# Reading a nanobody interface on Q9C0Y8, one variant at a time

The nanobody in this tutorial covers a patch of helices and loops on its target, the protein with UniProt accession Q9C0Y8. The patch mixes aromatic and aliphatic side chains with polar residues and exposed backbone.

Target sequence: MSASHPGILHEYTERLVAFELVGKSNVTLTSNVTRSLLLFVGGLGDGLLTVPYVQELVNPLDEIGWSIVQVQTQSSYIGWGTGSLKRDDEDLHKAVDYFLHIGGADFSTRKIVLMGHSTGSQNVLYYLTQSILPNYLIAGIAQAPVSDREAAYQFNGKEKTKELVDWVKAEYLDKGLGNDVLPRSKVENFFGEVPTSANRCIDLTDVRGNDDFFSSDLSADDFAKTFGNLKEISGSTAHSQLILLMSERDEFVSPSTDKAQLLNRFRESIRPTTSNSSLSGIIPGATHNVGPKSSPEALKWLINQLITALRSFIDQ

Starting nanobody: EVQLVESGGGLVQPGGSLRLSCAASGFTFSDYYMAWYRQAPGKGRELVAKISSEGETYYADSVKGRFTISRDNAKNTLYLQMNSLRPEDTAVYYCARGVFELNRGSEYDYWGQGTLVTVSS

Folding the sequences together gives this model.
Amino acid sequence: MSASHPGILHEYTERLVAFELVGKSNVTLTSNVTRSLLLFVGGLGDGLLTVPYVQELVNPLDEIGWSIVQVQTQSSYIGWGTGSLKRDDEDLHKAVDYFLHIGGADFSTRKIVLMGHSTGSQNVLYYLTQSILPNYLIAGIAQAPVSDREAAYQFNGKEKTKELVDWVKAEYLDKGLGNDVLPRSKVENFFGEVPTSANRCIDLTDVRGNDDFFSSDLSADDFAKTFGNLKEISGSTAHSQLILLMSERDEFVSPSTDKAQLLNRFRESIRPTTSNSSLSGIIPGATHNVGPKSSPEALKWLINQLITALRSFIDQ
Amino acid sequence: EVQLVESGGGLVQPGGSLRLSCAASGFTFSDYYMAWYRQAPGKGRELVAKISSEGETYYADSVKGRFTISRDNAKNTLYLQMNSLRPEDTAVYYCARGVFELNRGSEYDYWGQGTLVTVSS
Repeated sequence: MSASHPGILHEYTERLVAFELVGKSNVTLTSNVTRSLLLFVGGLGDGLLTVPYVQELVNPLDEIGWSIVQVQTQSSYIGWGTGSLKRDDEDLHKAVDYFLHIGGADFSTRKIVLMGHSTGSQNVLYYLTQSILPNYLIAGIAQAPVSDREAAYQFNGKEKTKELVDWVKAEYLDKGLGNDVLPRSKVENFFGEVPTSANRCIDLTDVRGNDDFFSSDLSADDFAKTFGNLKEISGSTAHSQLILLMSERDEFVSPSTDKAQLLNRFRESIRPTTSNSSLSGIIPGATHNVGPKSSPEALKWLINQLITALRSFIDQ
Repeated sequence: EVQLVESGGGLVQPGGSLRLSCAASGFTFSDYYMAWYRQAPGKGRELVAKISSEGETYYADSVKGRFTISRDNAKNTLYLQMNSLRPEDTAVYYCARGVFELNRGSEYDYWGQGTLVTVSS
């Protein structure tokens, strides 16, 4: 559907942009009033305006003084195939730094929440665990924190996925060719037409690959290295919150996976324990991206959870 | 050229059985996720069953326990065994080749012509 979307396109670093959608108030992050932001990162193949619920968040967030900002990284659209979580994290730190320094209001009261959808959930967890967090980055929200490896197992088969991994290691990684793009005929059943490097393939599909945070067959020790390793917020006595929102009808998750049990395993691993938000949950009736095939209450539930969380942050 | 040709449809009494076949050609069948969909008159297509390249299966709730999807990778053939048929199973049944992409999920890039199943007394 063709449409115009009012907003501000921010160039937060050379050649990378973030799109702040404007709600009914016409207040933005550049206005002379206090305003906070939800910085949104999509999953593989996503870019500006591709995740269907983002537009529905604009006015609810606007009503409580929050902008939703969609970030483009080097991995947006087809760029993910030759990227990494580390490169994404570098882009996201530049975006956060940019938004901490713009506008005419008192920046000491601006709050930033980093929200990710799908693989963007790996971006959020990676961000929260890699270095001391910027002041004002008060929460991460992971919607549909799903395993790419187990999705590949579900559709392409566990043994075929292992065969691909073994072949990539032998023919590329062991030969120092990790940055080389794999032949499309070898990987089209996993990555379609997206140019995909050997390293990226391994990150997504190998056991304990660099993206492999959410697989149900990981151990408590594995989760302790990620969920158990949230970093401190610089200059604050408050700890960043982590909110996990699984989709009840997520088509990327095997029917054999007990989502409630898996969510509990993630949550029990969160350290510090004060970062384990009671707002985590399973979005009733939701598909992976909470799209049109979701039950009618799914989007409303998601909006209510987000508003509850964001209000709690401005009341402090 | 990718081709999917369904067969085995027909008229059957309630409680009866049919076995649908889908002959595949023009691609390496064993590498692909496959599915059966159906479309009743005046309705959209709905998933009936799907099967991974390694044989893991999934069924719509409406057909669980009555239908069995299977594949023979040596013969490049997908099957749907339909038992305890009901009038509401009346539809055109389509064989579809699945494409799973981590960035898009499951999609179906090739479809057969369909085979009609009519369940009526």

Every structure here is computed, and every effect rests on a model's assessment of the interface rather than on a measurement. Residues are numbered sequentially along each chain, not by an antibody scheme.

At the start, the binder's CDR1 loop meets target Lys160, Glu188 and Asn189. CDR2 follows the target from Asn156 to Lys160, while CDR3 lies against hydrophobic target residues including Trp80, Phe155 and Phe191. Each variant is made from, and compared with, the best design so far, called the reference.

## E54R

What happens when negatively charged Glu54 in CDR2 becomes a positively charged arginine?

Result: The replacement is predicted to be damaging, and the reference stays. Glu54 rests against target Gly157 and hydrogen-bonds to the backbone of target Lys158, Glu159 and Lys160. The arginine variant cannot be placed reliably, so a poor fit of its bulk or charge near those lysines is only an inference.

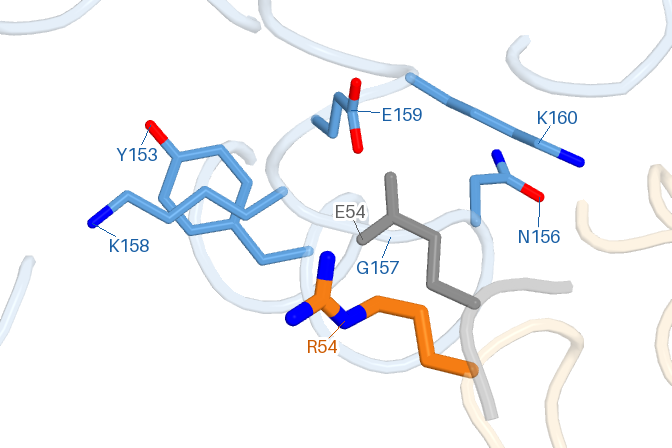
E54R beside target Gly157 to Lys160, with the old side chain gray, the new one orange and target residues blue. In every panel, a dashed line is a polar contact in that particular model; the discussion ignores those that don't recur across predictions.

## E54N

How does a shorter, neutral asparagine fare at the same position?

Result: It is predicted to be tolerated, with no real change, and is not adopted. Asn54 loses glutamate's hydrogen bonds and only grazes target Gly157 to Glu159. Binder Asp31 trades its salt bridge with target Lys160 for a backbone hydrogen bond, and binder Lys50 and Tyr58 gain contact with target Gln154, which may offset the losses.

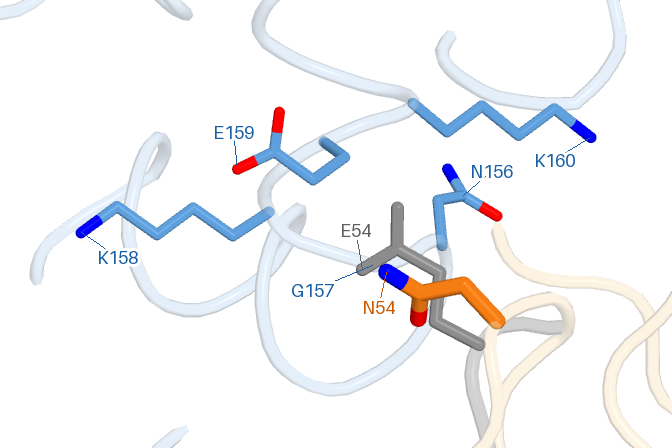
E54N with target Asn156 to Lys160.

## E54G

What if glycine removes the side chain of binder Glu54 altogether?

Result: This is predicted to be advantageous, and the variant becomes the reference. Gly54 forms a backbone-to-backbone hydrogen bond with target Asn156, as does binder Ser53 with target Phe155. Binder Ser30 gains a backbone hydrogen bond to target Lys160, although binder Leu102 loses contact with target Leu204. Glycine's small size and flexibility probably let CDR2 settle against the target's main chain.

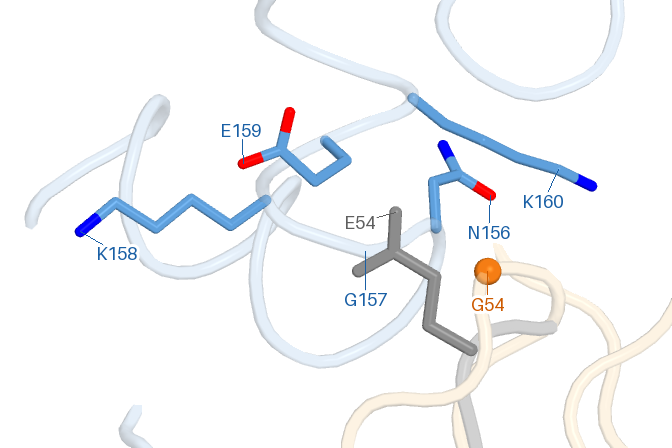
E54G alongside target Asn156, Gly157 and Lys160.

## K50R

Does it matter whether CDR2 position 50 carries its positive charge on lysine or arginine?

Result: Arginine is predicted to be advantageous and is carried forward. Lys50 hydrogen-bonds to target Gln154 and lies against both it and target Pro255. Arg50 keeps the hydrogen bond but leans on target Phe155 instead. Its flat guanidinium group may suit an aromatic neighbour better than lysine's amine does.

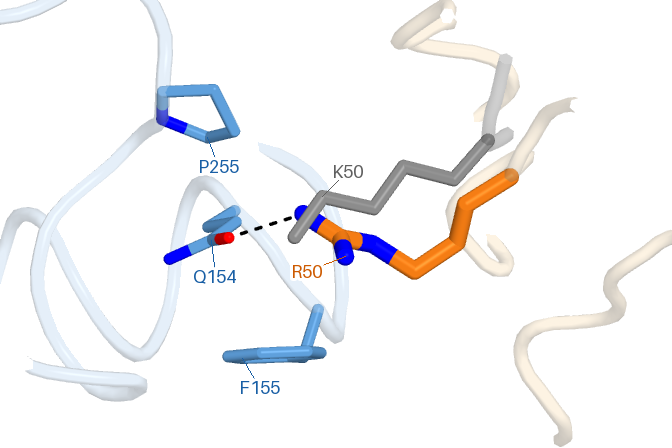
K50R with target Gln154, Phe155 and Pro255.

## E56Y/L102K

What follows when Glu56 in CDR2 becomes tyrosine and Leu102 in CDR3 becomes lysine?

Result: The pair is predicted to be severely damaging and is dropped. In the reference, Glu56 touches target Gly157 and hydrogen-bonds to the backbone of target Lys158. Leu102 sits against target Asp148 and Phe191 and pairs its backbone with that of target Phe190. The variant has no trustworthy modelled arrangement, and this comparison cannot divide the blame between the replacements.

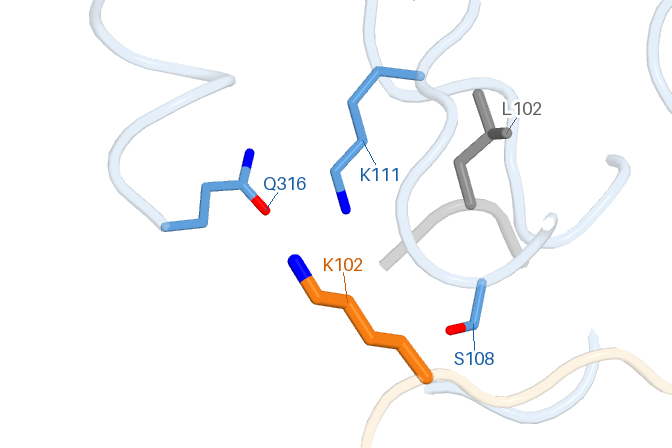
L102K, with the old binder overlaid on the new pose, near target Ser108, Lys111 and Gln316.

## R50H/N103F

How does the binder respond to histidine at CDR2 position 50 together with phenylalanine at CDR3 position 103?

Result: This combination is predicted to be strongly damaging, so the reference holds. His50 still touches target Phe155 but lacks the hydrogen bond to target Gln154. Phe103 keeps asparagine's contacts with target Leu44 and Trp80 and adds Phe191 and Leu204, while binder Ser30 and Gly54 lose their backbone hydrogen bonds. Lost polar contacts may outweigh the extra packing, though neither replacement is tested alone.

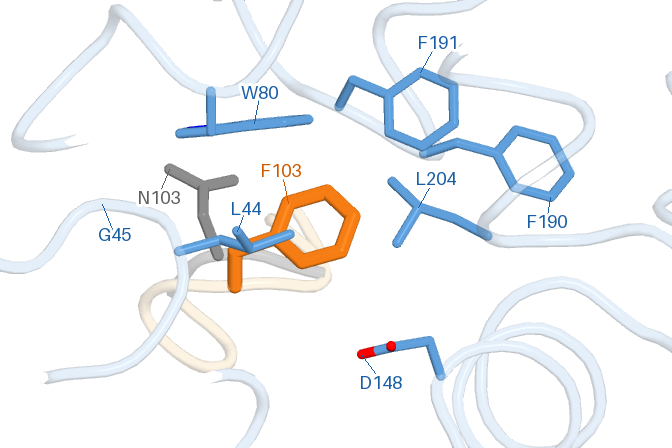
N103F among target Leu44, Trp80, Phe191 and Leu204.

## E56Y

What does tyrosine at binder position 56 do by itself?

Result: Alone, it is predicted to be severely damaging and is not kept. Glutamate's hydrogen bond to the backbone of target Lys158 disappears, and the ring only brushes target Tyr153, Gln154 and Ser254. Binder Ser30 and Gly54 also lose their backbone hydrogen bonds, suggesting that Glu56 helps seat this side of the binder. E56Y could thus account for the E56Y/L102K outcome, leaving the effect of L102K unknown.

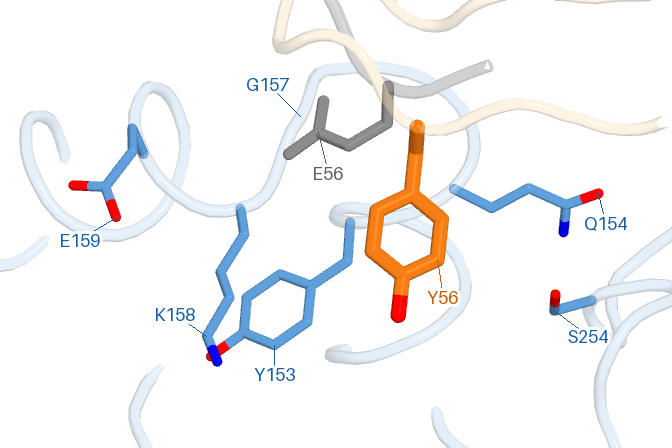
E56Y with target Tyr153, Gln154, Lys158 and Ser254.

## F100M

What is the effect of exchanging Phe100 in CDR3 for methionine, another hydrophobic residue?

Result: The exchange is predicted to be highly damaging, and Phe100 stays. Its ring nestles against target Ala151, Ala152, Phe155 and Phe252. No dependable pose emerges with methionine, so its contacts are unknown. A flexible chain plausibly fills this space less well than a rigid, flat ring.

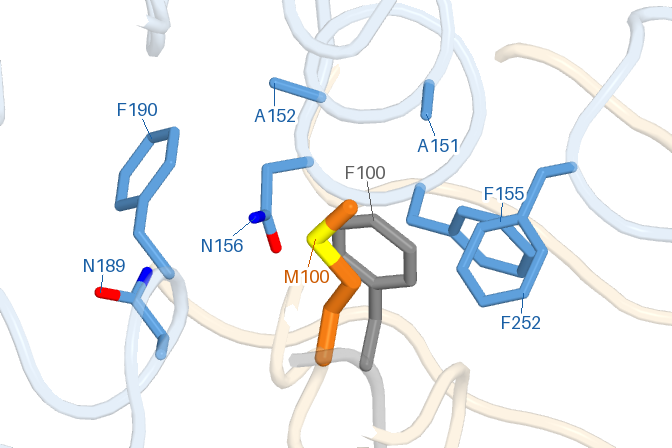
F100M with target Ala151, Ala152, Phe155 and Phe252.

## E101S/N103Q

Within CDR3, what comes of shortening Glu101 to serine while lengthening Asn103 to glutamine?

Result: Together they are predicted to be advantageous, and both enter the reference. Position 101 shifts its contact from target Gly192 to Phe191. Where Asn103 simply rests against target Leu44 and Trp80, Gln103 touches Leu44 and Gly45 and hydrogen-bonds to Trp80 and the Gly45 backbone. Binder Phe100 loses contact with target Phe252. Glutamine's longer reach may bring its amide within bonding range, but the credit belongs to the pair.

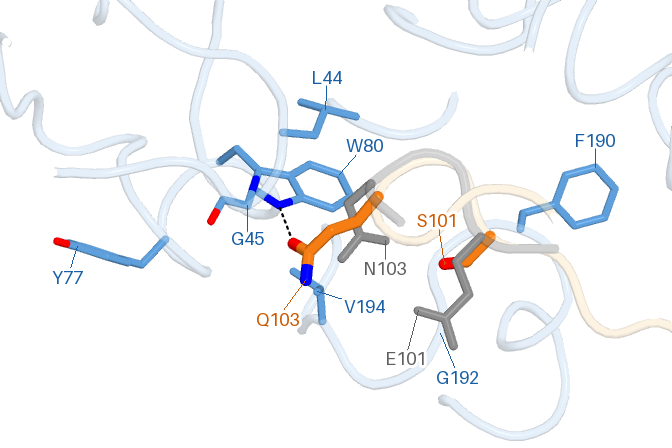
E101S/N103Q with target Leu44, Gly45, Trp80 and Gly192.

## Y58M

How does methionine compare with tyrosine at CDR2 position 58?

Result: Methionine is predicted to be damaging, so Tyr58 remains. Both residues touch target Pro255, so that contact does not explain the difference. Elsewhere, binder Ser30 and Asp31 lose backbone hydrogen bonds and binder Ser52 leaves target Phe155. New bonds from binder Glu56 to target Ser254 and Ser256, and from binder Asp31 to target Lys160, apparently do not compensate.

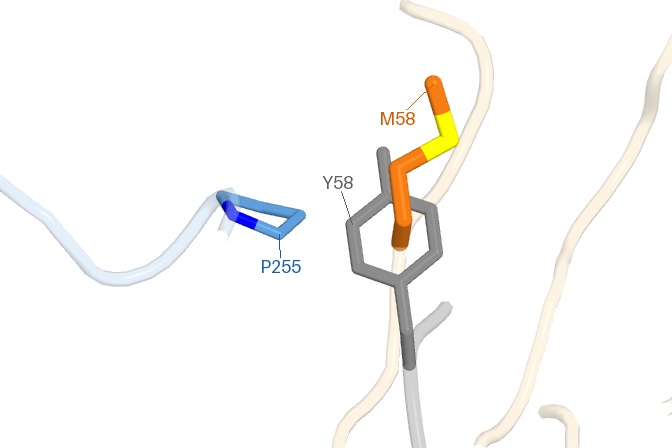
Y58M next to target Pro255.

## D31Q

What happens in CDR1 when charged Asp31 becomes a neutral glutamine?

Result: The variant is predicted to be slightly damaging and is set aside. Either residue makes a backbone hydrogen bond to target Asn189. Binder Ser30 loses its bond to target Lys160, while binder Ser53 switches its hydrogen bond from the target's Asn156 backbone to Lys160. This reshuffling offers no clear cause for the small decline.

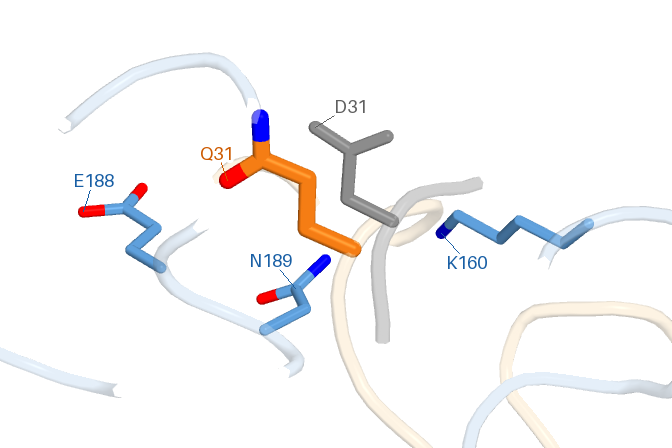
D31Q with target Lys160, Glu188 and Asn189.

## F100Y

What does adding a hydroxyl to the ring of binder Phe100 do?

Result: Tyrosine is predicted to be strongly damaging, leaving the reference unchanged. It touches target Ala151, Ala152 and Phe155 just as phenylalanine does, but binder Ser53 loses contacts with target Asn156 and Lys160, and binder Tyr58 leaves target Pro255. The hydroxyl may be costly to bury or may nudge the binder aside. Together with F100M, this suggests a site sensitive to both shape and polarity.

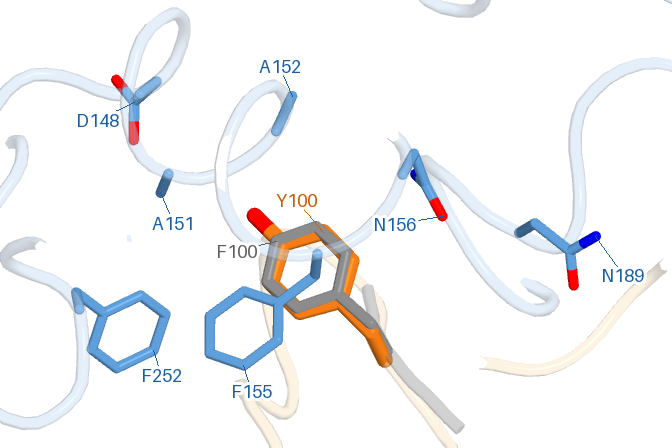
F100Y with target Ala151, Ala152 and Phe155.

## Q103K

How does lysine fare in place of Gln103 in CDR3?

Result: It is predicted to be severely damaging, and glutamine is retained. Lys103 lies against target Leu44, Gly45 and Trp80 without glutamine's hydrogen bonds, and binder Gly54 loses its bond to target Asn156. A likely cost is placing an unpaired charge in largely hydrophobic surroundings.

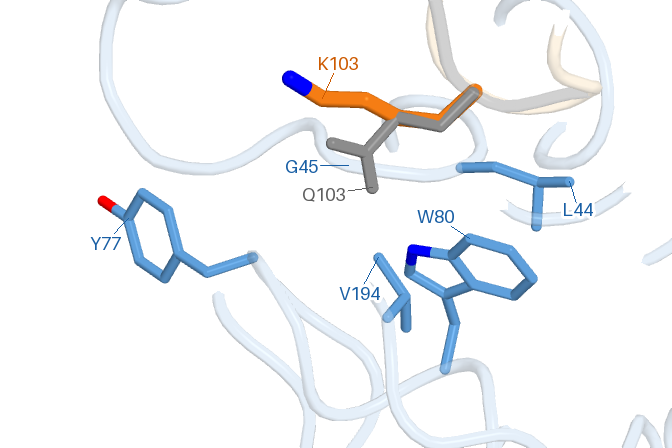
Q103K with target Leu44, Gly45 and Trp80.

## Q103W

And what if binder Gln103 becomes tryptophan?

Result: Tryptophan is predicted to be tolerated, about level with the reference, which keeps glutamine. Trp103 spreads across target Leu44, Gly45, Trp80, Phe191 and Val194 and hydrogen-bonds to the Phe191 backbone. Broader packing and a new polar partner seem to balance the loss of glutamine's bonds.

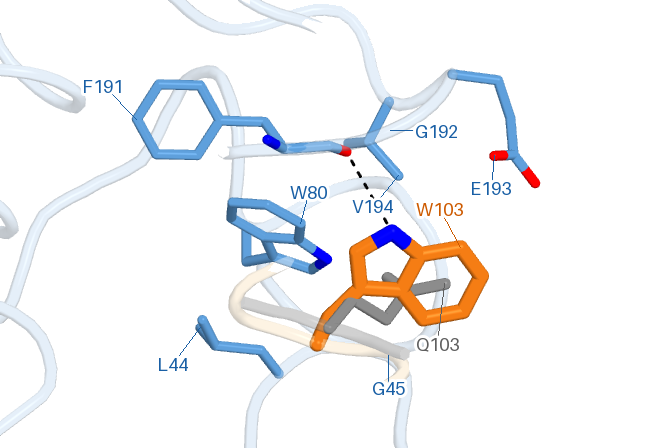
Q103W among target Leu44, Gly45, Trp80, Phe191 and Val194.

## K50R/E54G/E101S/N103Q

The best design overall carries these four replacements. It is predicted to be far better than the start, and its interface is modelled with moderate confidence.

Final nanobody: EVQLVESGGGLVQPGGSLRLSCAASGFTFSDYYMAWYRQAPGKGRELVARISSGGETYYADSVKGRFTISRDNAKNTLYLQMNSLRPEDTAVYYCARGVFSLQRGSEYDYWGQGTLVTVSS

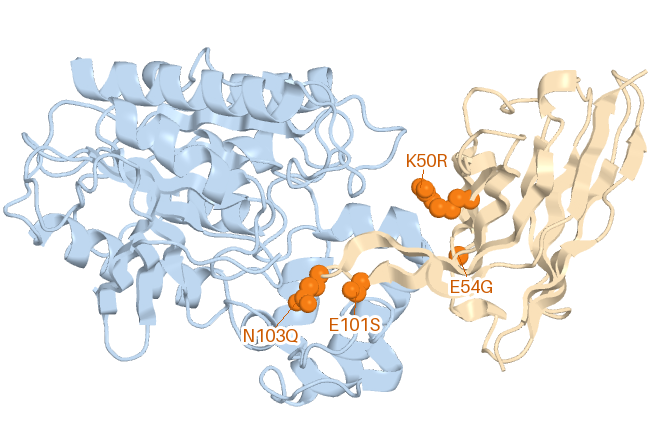
The whole final complex, with the target pale blue, the binder pale orange and the side chains that differ from the start as orange spheres.

The predictions favor a binder that surrounds target Phe155, here with Tyr33, Arg50, Ser52, Phe100 and Ser106. Binder position 100 does best with phenylalanine, and position 50 with an arginine that also bonds to target Gln154. Elsewhere in CDR2, they favor glycine at 54 for a close backbone approach, glutamate at 56 and tyrosine at 58. In CDR1, aspartate at 31 has a slight edge over glutamine.

In CDR3, the favored arrangement sets Ser101 and Leu102 against target Phe191. Beside target Leu44 and Trp80, binder position 103 appears to need a neutral side chain that both packs and hydrogen-bonds to the target backbone, as glutamine and tryptophan do. The predictions argue against arginine at 54, tyrosine at 56, methionine at 58, methionine or tyrosine at 100, and lysine at 103.